# Shaping a minibinder against an IS1 family transposase

The target is an IS1 family transposase from Acidobacteriota, possibly just one domain of it. Transposases are enzymes that move mobile DNA around a genome.

Target sequence: MESRLRNVPVRDLELDEVWSYVQKKEGHKLPGEENNDAIGDQYTYIALERNSKLVLTWHMGKRNRENTAIFIGKVRKATAESAFDVSTDGWPAYVPEIDLQLADRASHSVVVKVYDKPEETRERYSPGDFVTVEKAVGSGCPNLQRACTSHVERKNGTLRQWCRRLTRLTYAFSKKKENLQAALALHFWYYNFARIHSSLRITPAMQAKVVNGGVIMTHIAPRKRRDAAEQN

The binding site lies mostly on a helical stretch, where hydrophobic side chains mingle with arginines and lysines. The target's N-terminus and a nearby strand also contribute. We begin with a four-helix minibinder of 87 residues.

Starting binder: METLGKIRVKMLESLEEWHKDDPEDLKDSIREYLRLAKKLADLEDNSDEDDDSEEFEEIYDEMDDAMSELFSLMKKYHGPKFFEELP

Modelled complex:
């Protein structure tokens, strides 16, 4: 089946990771469970097209180099060859993986929030945490000015916050990693194709001009393969 | 702001509509998961208890089972990679 997003033209892509867990939190694992990657903390890597609000692709796994490589590979398959900018946080695995797998199409910005030091040095203002954003070139020639920083600070209504809520919707009862993954797939489908995005007043898929109904950008493949074929 | 229960119900209502022409066993599995999602939302609205009570645990187990059944049927009718090939 080829109903996932493929070959999508993008302009500004944002990558992020959202924490969740399967069965129990990592600190609650029993002796002998330490290396069982089917339970404990899980991260949902998410690729968002900033202009259409489309969730382009996602991957669930531990926060490590191997899973980052898998996720970036999905980003490559989902994006068209035309040039685009990609912004990431400071997760170190993004730089080498984006350079290795997306060099032909992506210019990479690293966007890091820098928190000021303890409040006792800032008594007069006391506005709470001061957040300074630093942007650096990861690879290529990105437009650092467009590397968005507001996505991490917007509360309700931001896509990042929405994605966090989506990934948390299943954690209370997901006892199997496979079930959590499938539930996330359904919620990202709902977000992209069924939910009217308030600021767009259409779905993200409509704004991105991708095909409705589970056939995404490749109108041909999934219906031809499974519906007609009766190979043994 | 929508509650988690309301979001889940809306997602499943959309799923039911998008699959309205699918085989009856698949549609029945969507309806069962939706029924459980509504039951959980009602329990959350009418209970002051923590989410770890026996009543919540029972419905969580039922929902995990319903999820497994739905996902098996989705793969049966739409291919083994159905969920991997959504967004």
């Amino acid at each position: 089946m080829e109903s996932r997003l493929r070959n999508v033209p993008v302009r500004d892509l944002e990558l992020d990771e959202v924490w969740s867990y399967v069965q129990k939190k990592e600190g609650h694992k029993l002796p002998g469970e330490e290396n069982n990657d089917a339970i404990g903390d899980q991260y949902t890597y998410i690729a968002l097209e900033r202009n259409s609000k489309l969730v382009l692709t996602w991957h669930m796994g531990k926060r490590n180099r191997e899973n980052t490589a898998i996720f970036i590979g999905k980003v490559r398959k989902a994006t068209a060859e035309s040039a685009f900018d990609v912004s990431t946080d400071g997760w170190p695995a993004y730089v080498p993986e984006i350079d290795l797998q997306l060099a032909d199409r992506a210019s990479h910005s690293v966007v890091v929030k820098v928190y000021d030091k303890p409040e006792e040095t800032r008594e007069r203002y006391s506005p709470g945490d001061f957040v300074t954003v630093e942007k650096a070139v990861g690879s290529g020639c990105p437009n650092l000015q467009r590397a968005c920083t507001s996505h991490v600070e917007r509360k309700n209504g931001t896509l990042r916050q929405w994605c966090r809520r989506l990934t948390r919707l299943t954690y209370a009862f997901s006892k199997k990693k496979e079930n959590l993954q499938a539930a996330l797939a359904l919620h990202f489908w709902y977000y992209n194709f069924a939910r009217i995005h308030s600021s767009l007043r259409i779905t993200p898929a409509m704004q991105a001009k991708v095909v409705n109904g589970g056939v995404i950008m490749t109108h041909i493949a999934p219906r031809k393969r499974r519906d007609a074929a009766e190979q043994n | 702001m929508e509650t988690l229960g309301k979001i889940r119900v809306k997602m499943l209502e959309s799923l039911e509509e998008w699959h309205k022409d699918d085989p009856e066993d698949l549609k029945d599995s969507i309806r069962e998961y939706l029924r459980l999602a509504k039951k959980l939302a009602d329990l959350e609205d009418n209970s002051d208890e923590d989410d770890d009570s026996e009543e919540f645990e029972e419905i969580y187990d039922e929902m995990d089972d319903a999820m497994s059944e739905l996902f098996s049927l989705m793969k049966k009718y739409h291919g083994p990679k159905f969920f991997e090939e959504l967004p």

Every structure and every change in binding here is computed, not measured. Each step mutates the parent sequence, meaning the best binder so far, and is compared with it.

## 1. Do M1D, F83N and L86V make this a better binder?

Prediction: no, a far worse one. In the parent, binder M1 rests against target R165, while F83 and L86 together cover target A182, A185, L186 and W189. The variant has no reliable bound structure. Making F83 polar and shortening L86 probably undermines that hydrophobic patch, though no single mutation can be blamed.

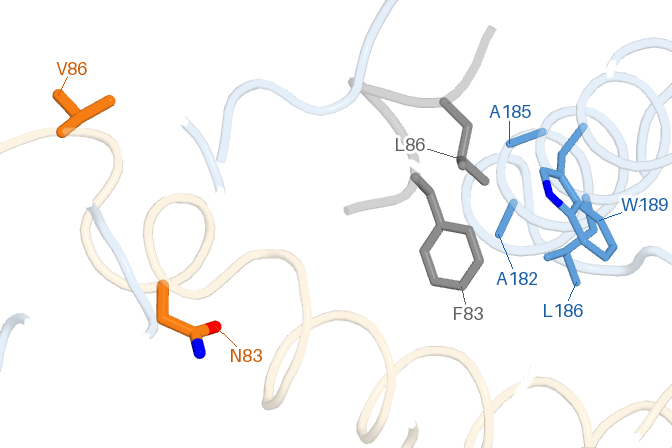
L86V and F83N laid onto the parent's pose near target A182, A185, L186 and W189, with old side chains gray, new ones orange and target residues blue. The close-ups each come from a single predicted structure, whose polar contacts are dashed; only those that persist from model to model count as bonds in the text.

## 2. Will the target be bound less tightly after M11I?

Prediction: yes, far less tightly. M11, on binder helix 1, nestles against target L186, H187 and Y190. With isoleucine, no convincing pose emerges. Methionine is slender and flexible, whereas isoleucine branches next to the backbone and may be too stubby for this space.

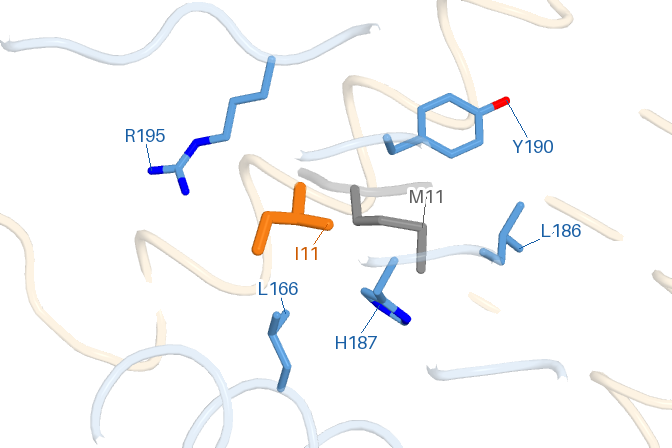
M11I with target L186, H187 and Y190.

## 3. Does binding survive L15I intact?

Prediction: no, it weakens sharply. One helical turn along, binder L15 meets target L186 and W189. Isoleucine has the same atoms with the branch moved, yet the complex can no longer be placed confidently. Shape seems to matter here as well as hydrophobicity.

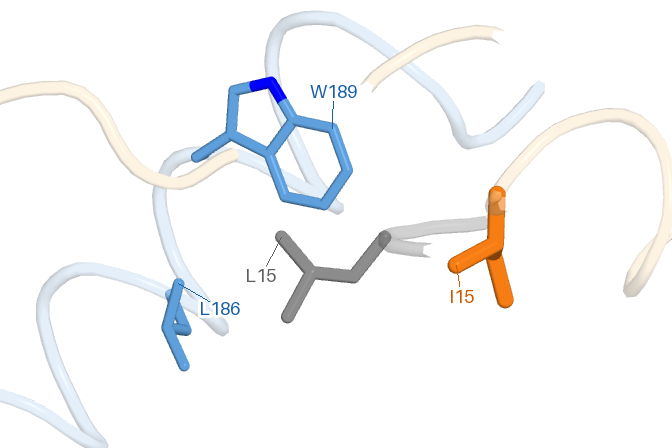
L15I laid onto the parent's pose beside target L186 and W189.

## 4. Does W18S impair binding to the target?

Prediction: yes, binding is impaired. Binder W18, also on helix 1, lies against target W189 and F193. Serine only grazes target I216, and the binder shifts. Such a small side chain probably leaves the aromatic surface uncovered.

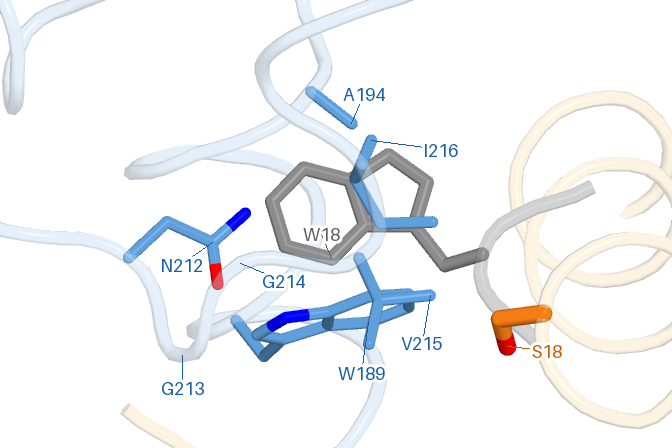
W18S with target W189, V215 and I216.

## 5. Would I7F, E85Q and P87V strengthen the binder's grip?

Prediction: yes, they strengthen it. The binder shifts, and position 7 trades target W162 and L169 for H187, Y190 and R195, side chains that suit an aromatic partner. At the binder's C-terminus, V87 settles against target W58 and F188, which proline only brushed. Binder Q85 loses the glutamate's packing on target E2 and R4 but still hydrogen bonds to R4.

Elsewhere, binder D50 gains a salt bridge to target R168, while W18 leaves target F193. The credit cannot be divided, and all three mutations enter the parent sequence.

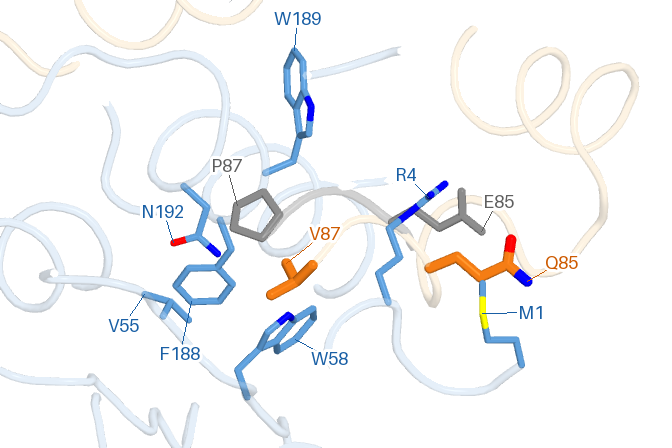
P87V and E85Q with target R4, W58 and F188.

## 6. Is the K81R binder better, worse or equivalent?

Prediction: about equivalent. Binder K81 sits in a loop and hardly reaches target M1, and arginine finds no lasting partner. A salt bridge appears between binder D61 and target K175, without evident benefit. The parent keeps its lysine.

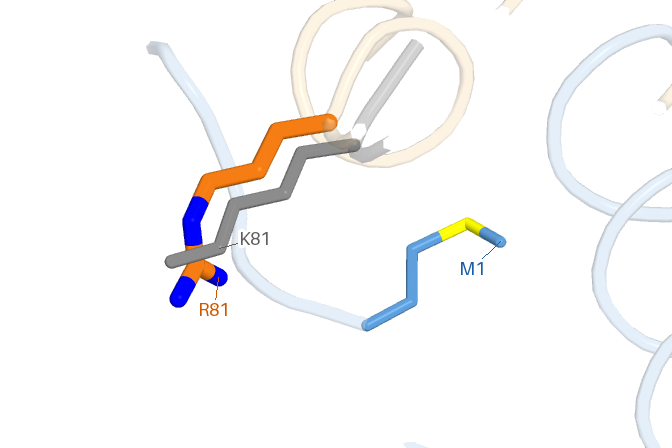
K81R beside target M1.

## 7. Does L15F make this a better binder?

Prediction: no, a worse one. Phenylalanine touches the same target residues as leucine, L186 and W189, so the contacts do not explain the drop. Together with L15I, it suggests a space closely fitted to leucine.

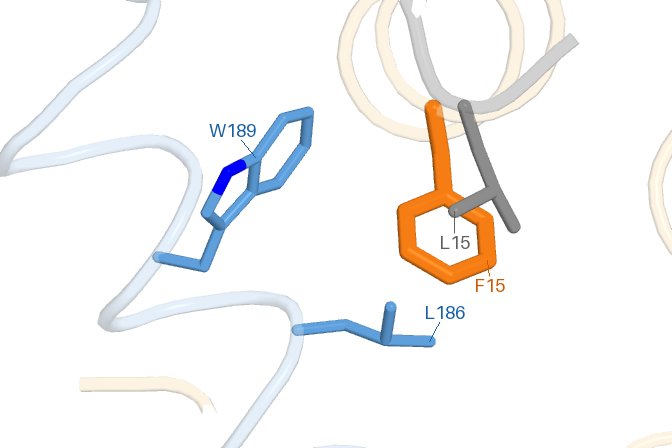
L15F with target L186 and W189.

## 8. Will the target be bound less tightly after R8Q?

Prediction: no, more tightly. By now, R8 on binder helix 1 has no stable target contact, and glutamine only skims target L169 and F173. The binder shifts, bringing F7 onto target R165, W18 back onto F193 and M67 onto L186, while D50 loses its salt bridge.

Removing an unpaired positive charge near an arginine-rich surface, while staying polar, may allow a better fit. Q8 is carried forward.

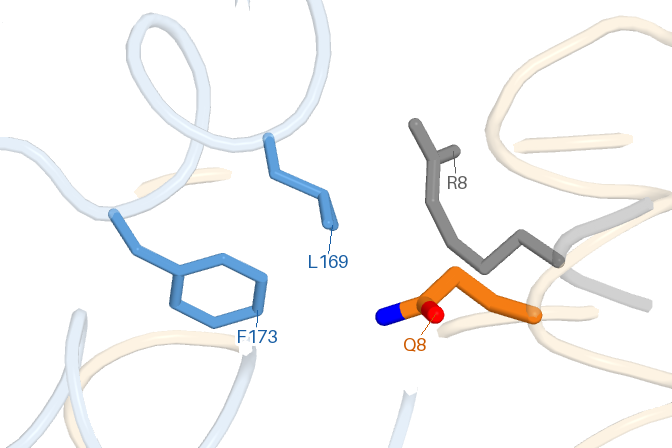
R8Q with target L169 and F173.

## 9. Does binding survive M11A, S14A and Q85E intact?

Prediction: no, it weakens greatly. In the parent, binder M11 and S14 together cover target L186, W189 and Y190. The alanines give up those contacts, and the binder adopts a different pose, with E85 leaving target E2 and S3 for a salt bridge to R223. Losing M11 is a plausible cause given step 2, but this variant does not isolate it.

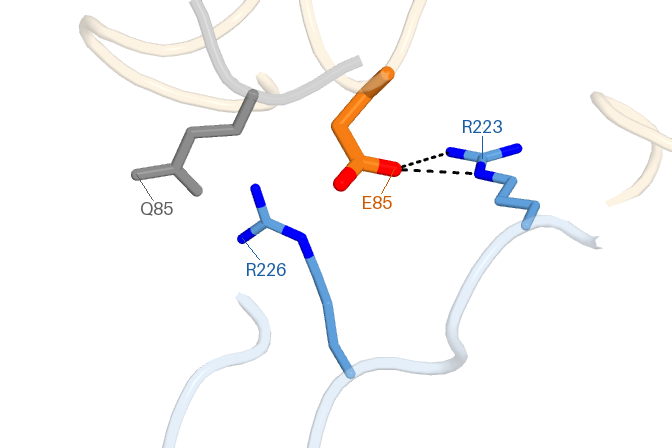
Q85E near target R223 and R226, with the parent binder laid onto the variant's pose.

## 10. Does F71Y impair binding to the target?

Prediction: no, it improves binding. On binder helix 3, either ring sits against target E178 and A182. Tyrosine's hydroxyl may suit this partly polar spot, though it shows no hydrogen bond to the target. The visible gain is elsewhere, as binder V87 forms backbone hydrogen bonds with target S3 and R4. Y71 joins the parent sequence.

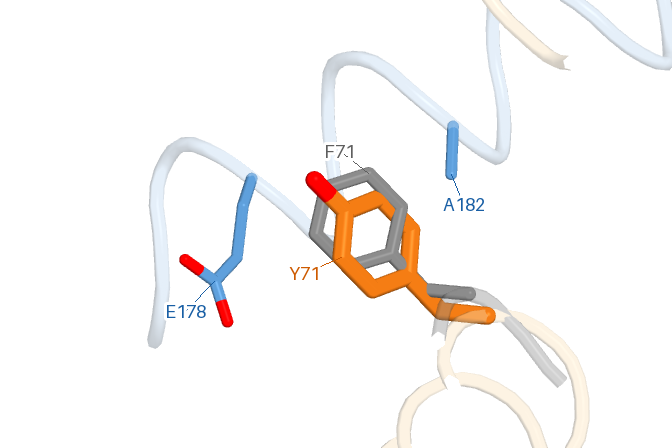
F71Y with target E178 and A182.

## 11. Would Q8I strengthen the binder's grip?

Prediction: no, it weakens the grip severely. In the current parent, binder Q8 leans on target H187. Isoleucine loses that contact and scarcely reaches target L169. The binder shifts, and V87's hydrogen bonds disappear. A branched hydrophobic side chain seems a poor substitute for a flexible polar one here.

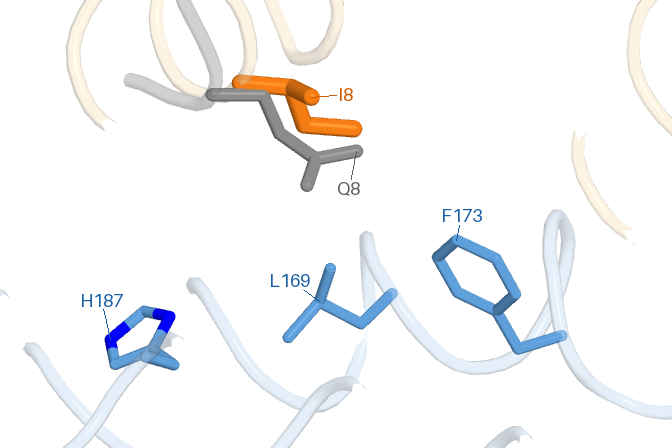
Q8I with target L169, F173 and H187.

## 12. Is the W18H binder better, worse or equivalent?

Prediction: roughly equivalent. Histidine lies against target W189, just as tryptophan does. Binder S14 also picks up target W189, while V87 loses its backbone pairing with target R4. Since serine fared worse in an earlier parent, position 18 may need a ring, though not necessarily a large one. W18 stays.

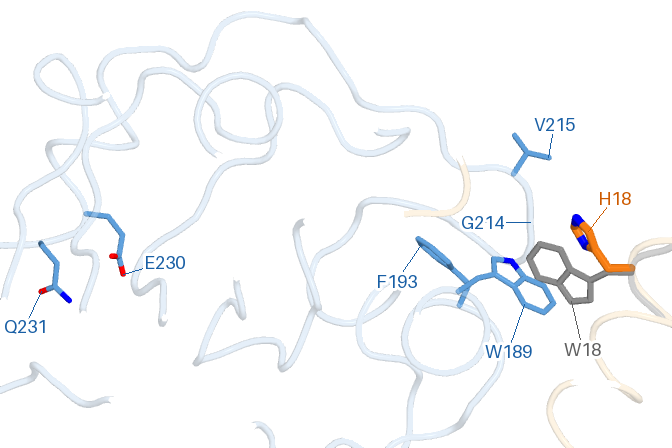
W18H with target W189, F193 and V215.

## 13. Does F7W make this a better binder?

Prediction: no, it is much the same. Tryptophan keeps phenylalanine's target partners, R165, H187, Y190 and R195, and adds a hydrogen bond to H187. Binder Q8 loses its own contact with that histidine, perhaps offsetting the gain. F7 remains in the parent.

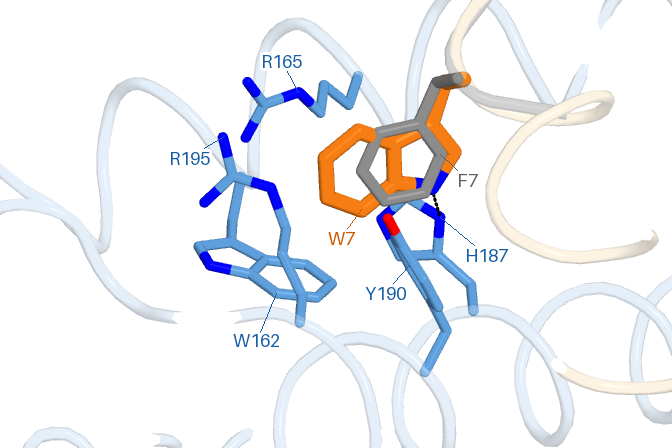
F7W with target R165, H187, Y190 and R195.

## 14. Will the target be bound less tightly after L15H?

Prediction: yes, much less tightly. Leucine's contacts with target L186 and W189 give way to no dependable pose at all. A flat, polar ring probably mismatches this spot in both shape and chemistry.

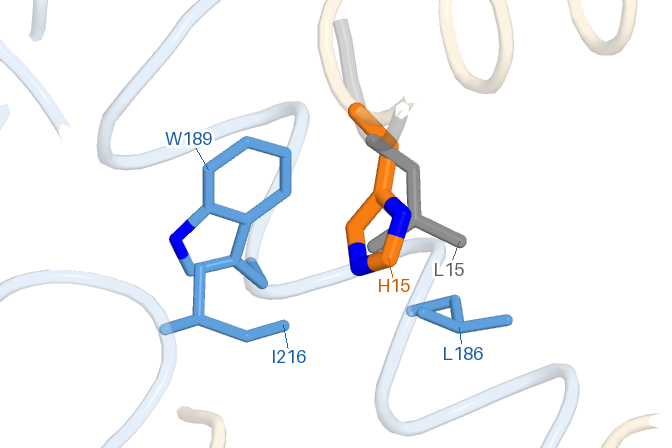
L15H with target L186, W189 and I216.

## 15. Does binding survive L4Y, Q8M and L70E intact?

Prediction: no, it weakens badly. Binder Y4 keeps leucine's contact with target L169 but loses R168, and M8 gives up target H187. On binder helix 3, L70 lightly touches target L186, whereas E70 has no regular partner.

The binder shifts, pulling M67 off target L186 and F83 off A182. A new charge beside the hydrophobic patch could be responsible, but so could either of the other mutations.

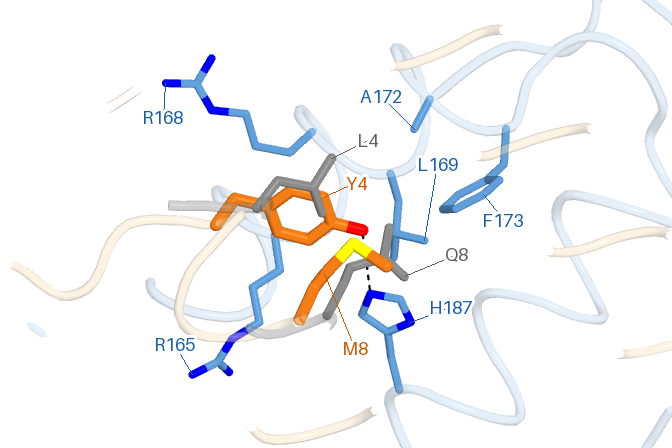
L4Y and Q8M with target R168, L169 and H187.

## What this target wants from a binder

The best design is the one from step 10, carrying I7F, R8Q, F71Y, E85Q and P87V. It is predicted to bind far better than the starting binder, with a confidently modelled interface.

Final binder: METLGKFQVKMLESLEEWHKDDPEDLKDSIREYLRLAKKLADLEDNSDEDDDSEEFEEIYDEMDDAMSELYSLMKKYHGPKFFEQLV

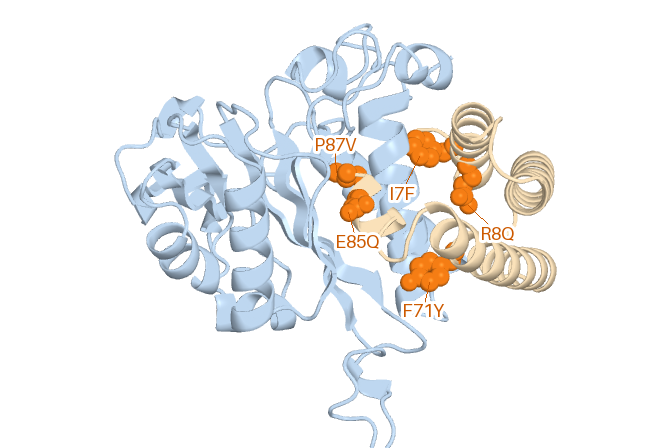
The final complex, with the target pale blue, the binder pale orange and side chains that differ from the start shown as orange spheres.

The predictions favor close hydrophobic packing around target L186, W189 and Y190. Binder M11 and L15 look especially particular, since every tested replacement fares worse. Binder M67, F83 and L86 extend that cover across target A182, A185 and L186, although none is tested alone.

Around this core, the models favor rings: phenylalanine or tryptophan at binder position 7, tryptophan or histidine at 18, and tyrosine at 71. Neutral, polar glutamine does best at position 8. Binder Q85 and V87, introduced alongside F7, hold the target's N-terminus, and V87 also covers target W58 and F188. The untested polar contacts of helix 3 pair binder D61 with target K175, and D64 and S68 with target N179.

The predictions argue against isoleucine at binder positions 8, 11 and 15, rings at 15 and a side chain as small as serine at 18. They also suggest caution about shrinking core residues or making them polar, even when a new salt bridge appears elsewhere.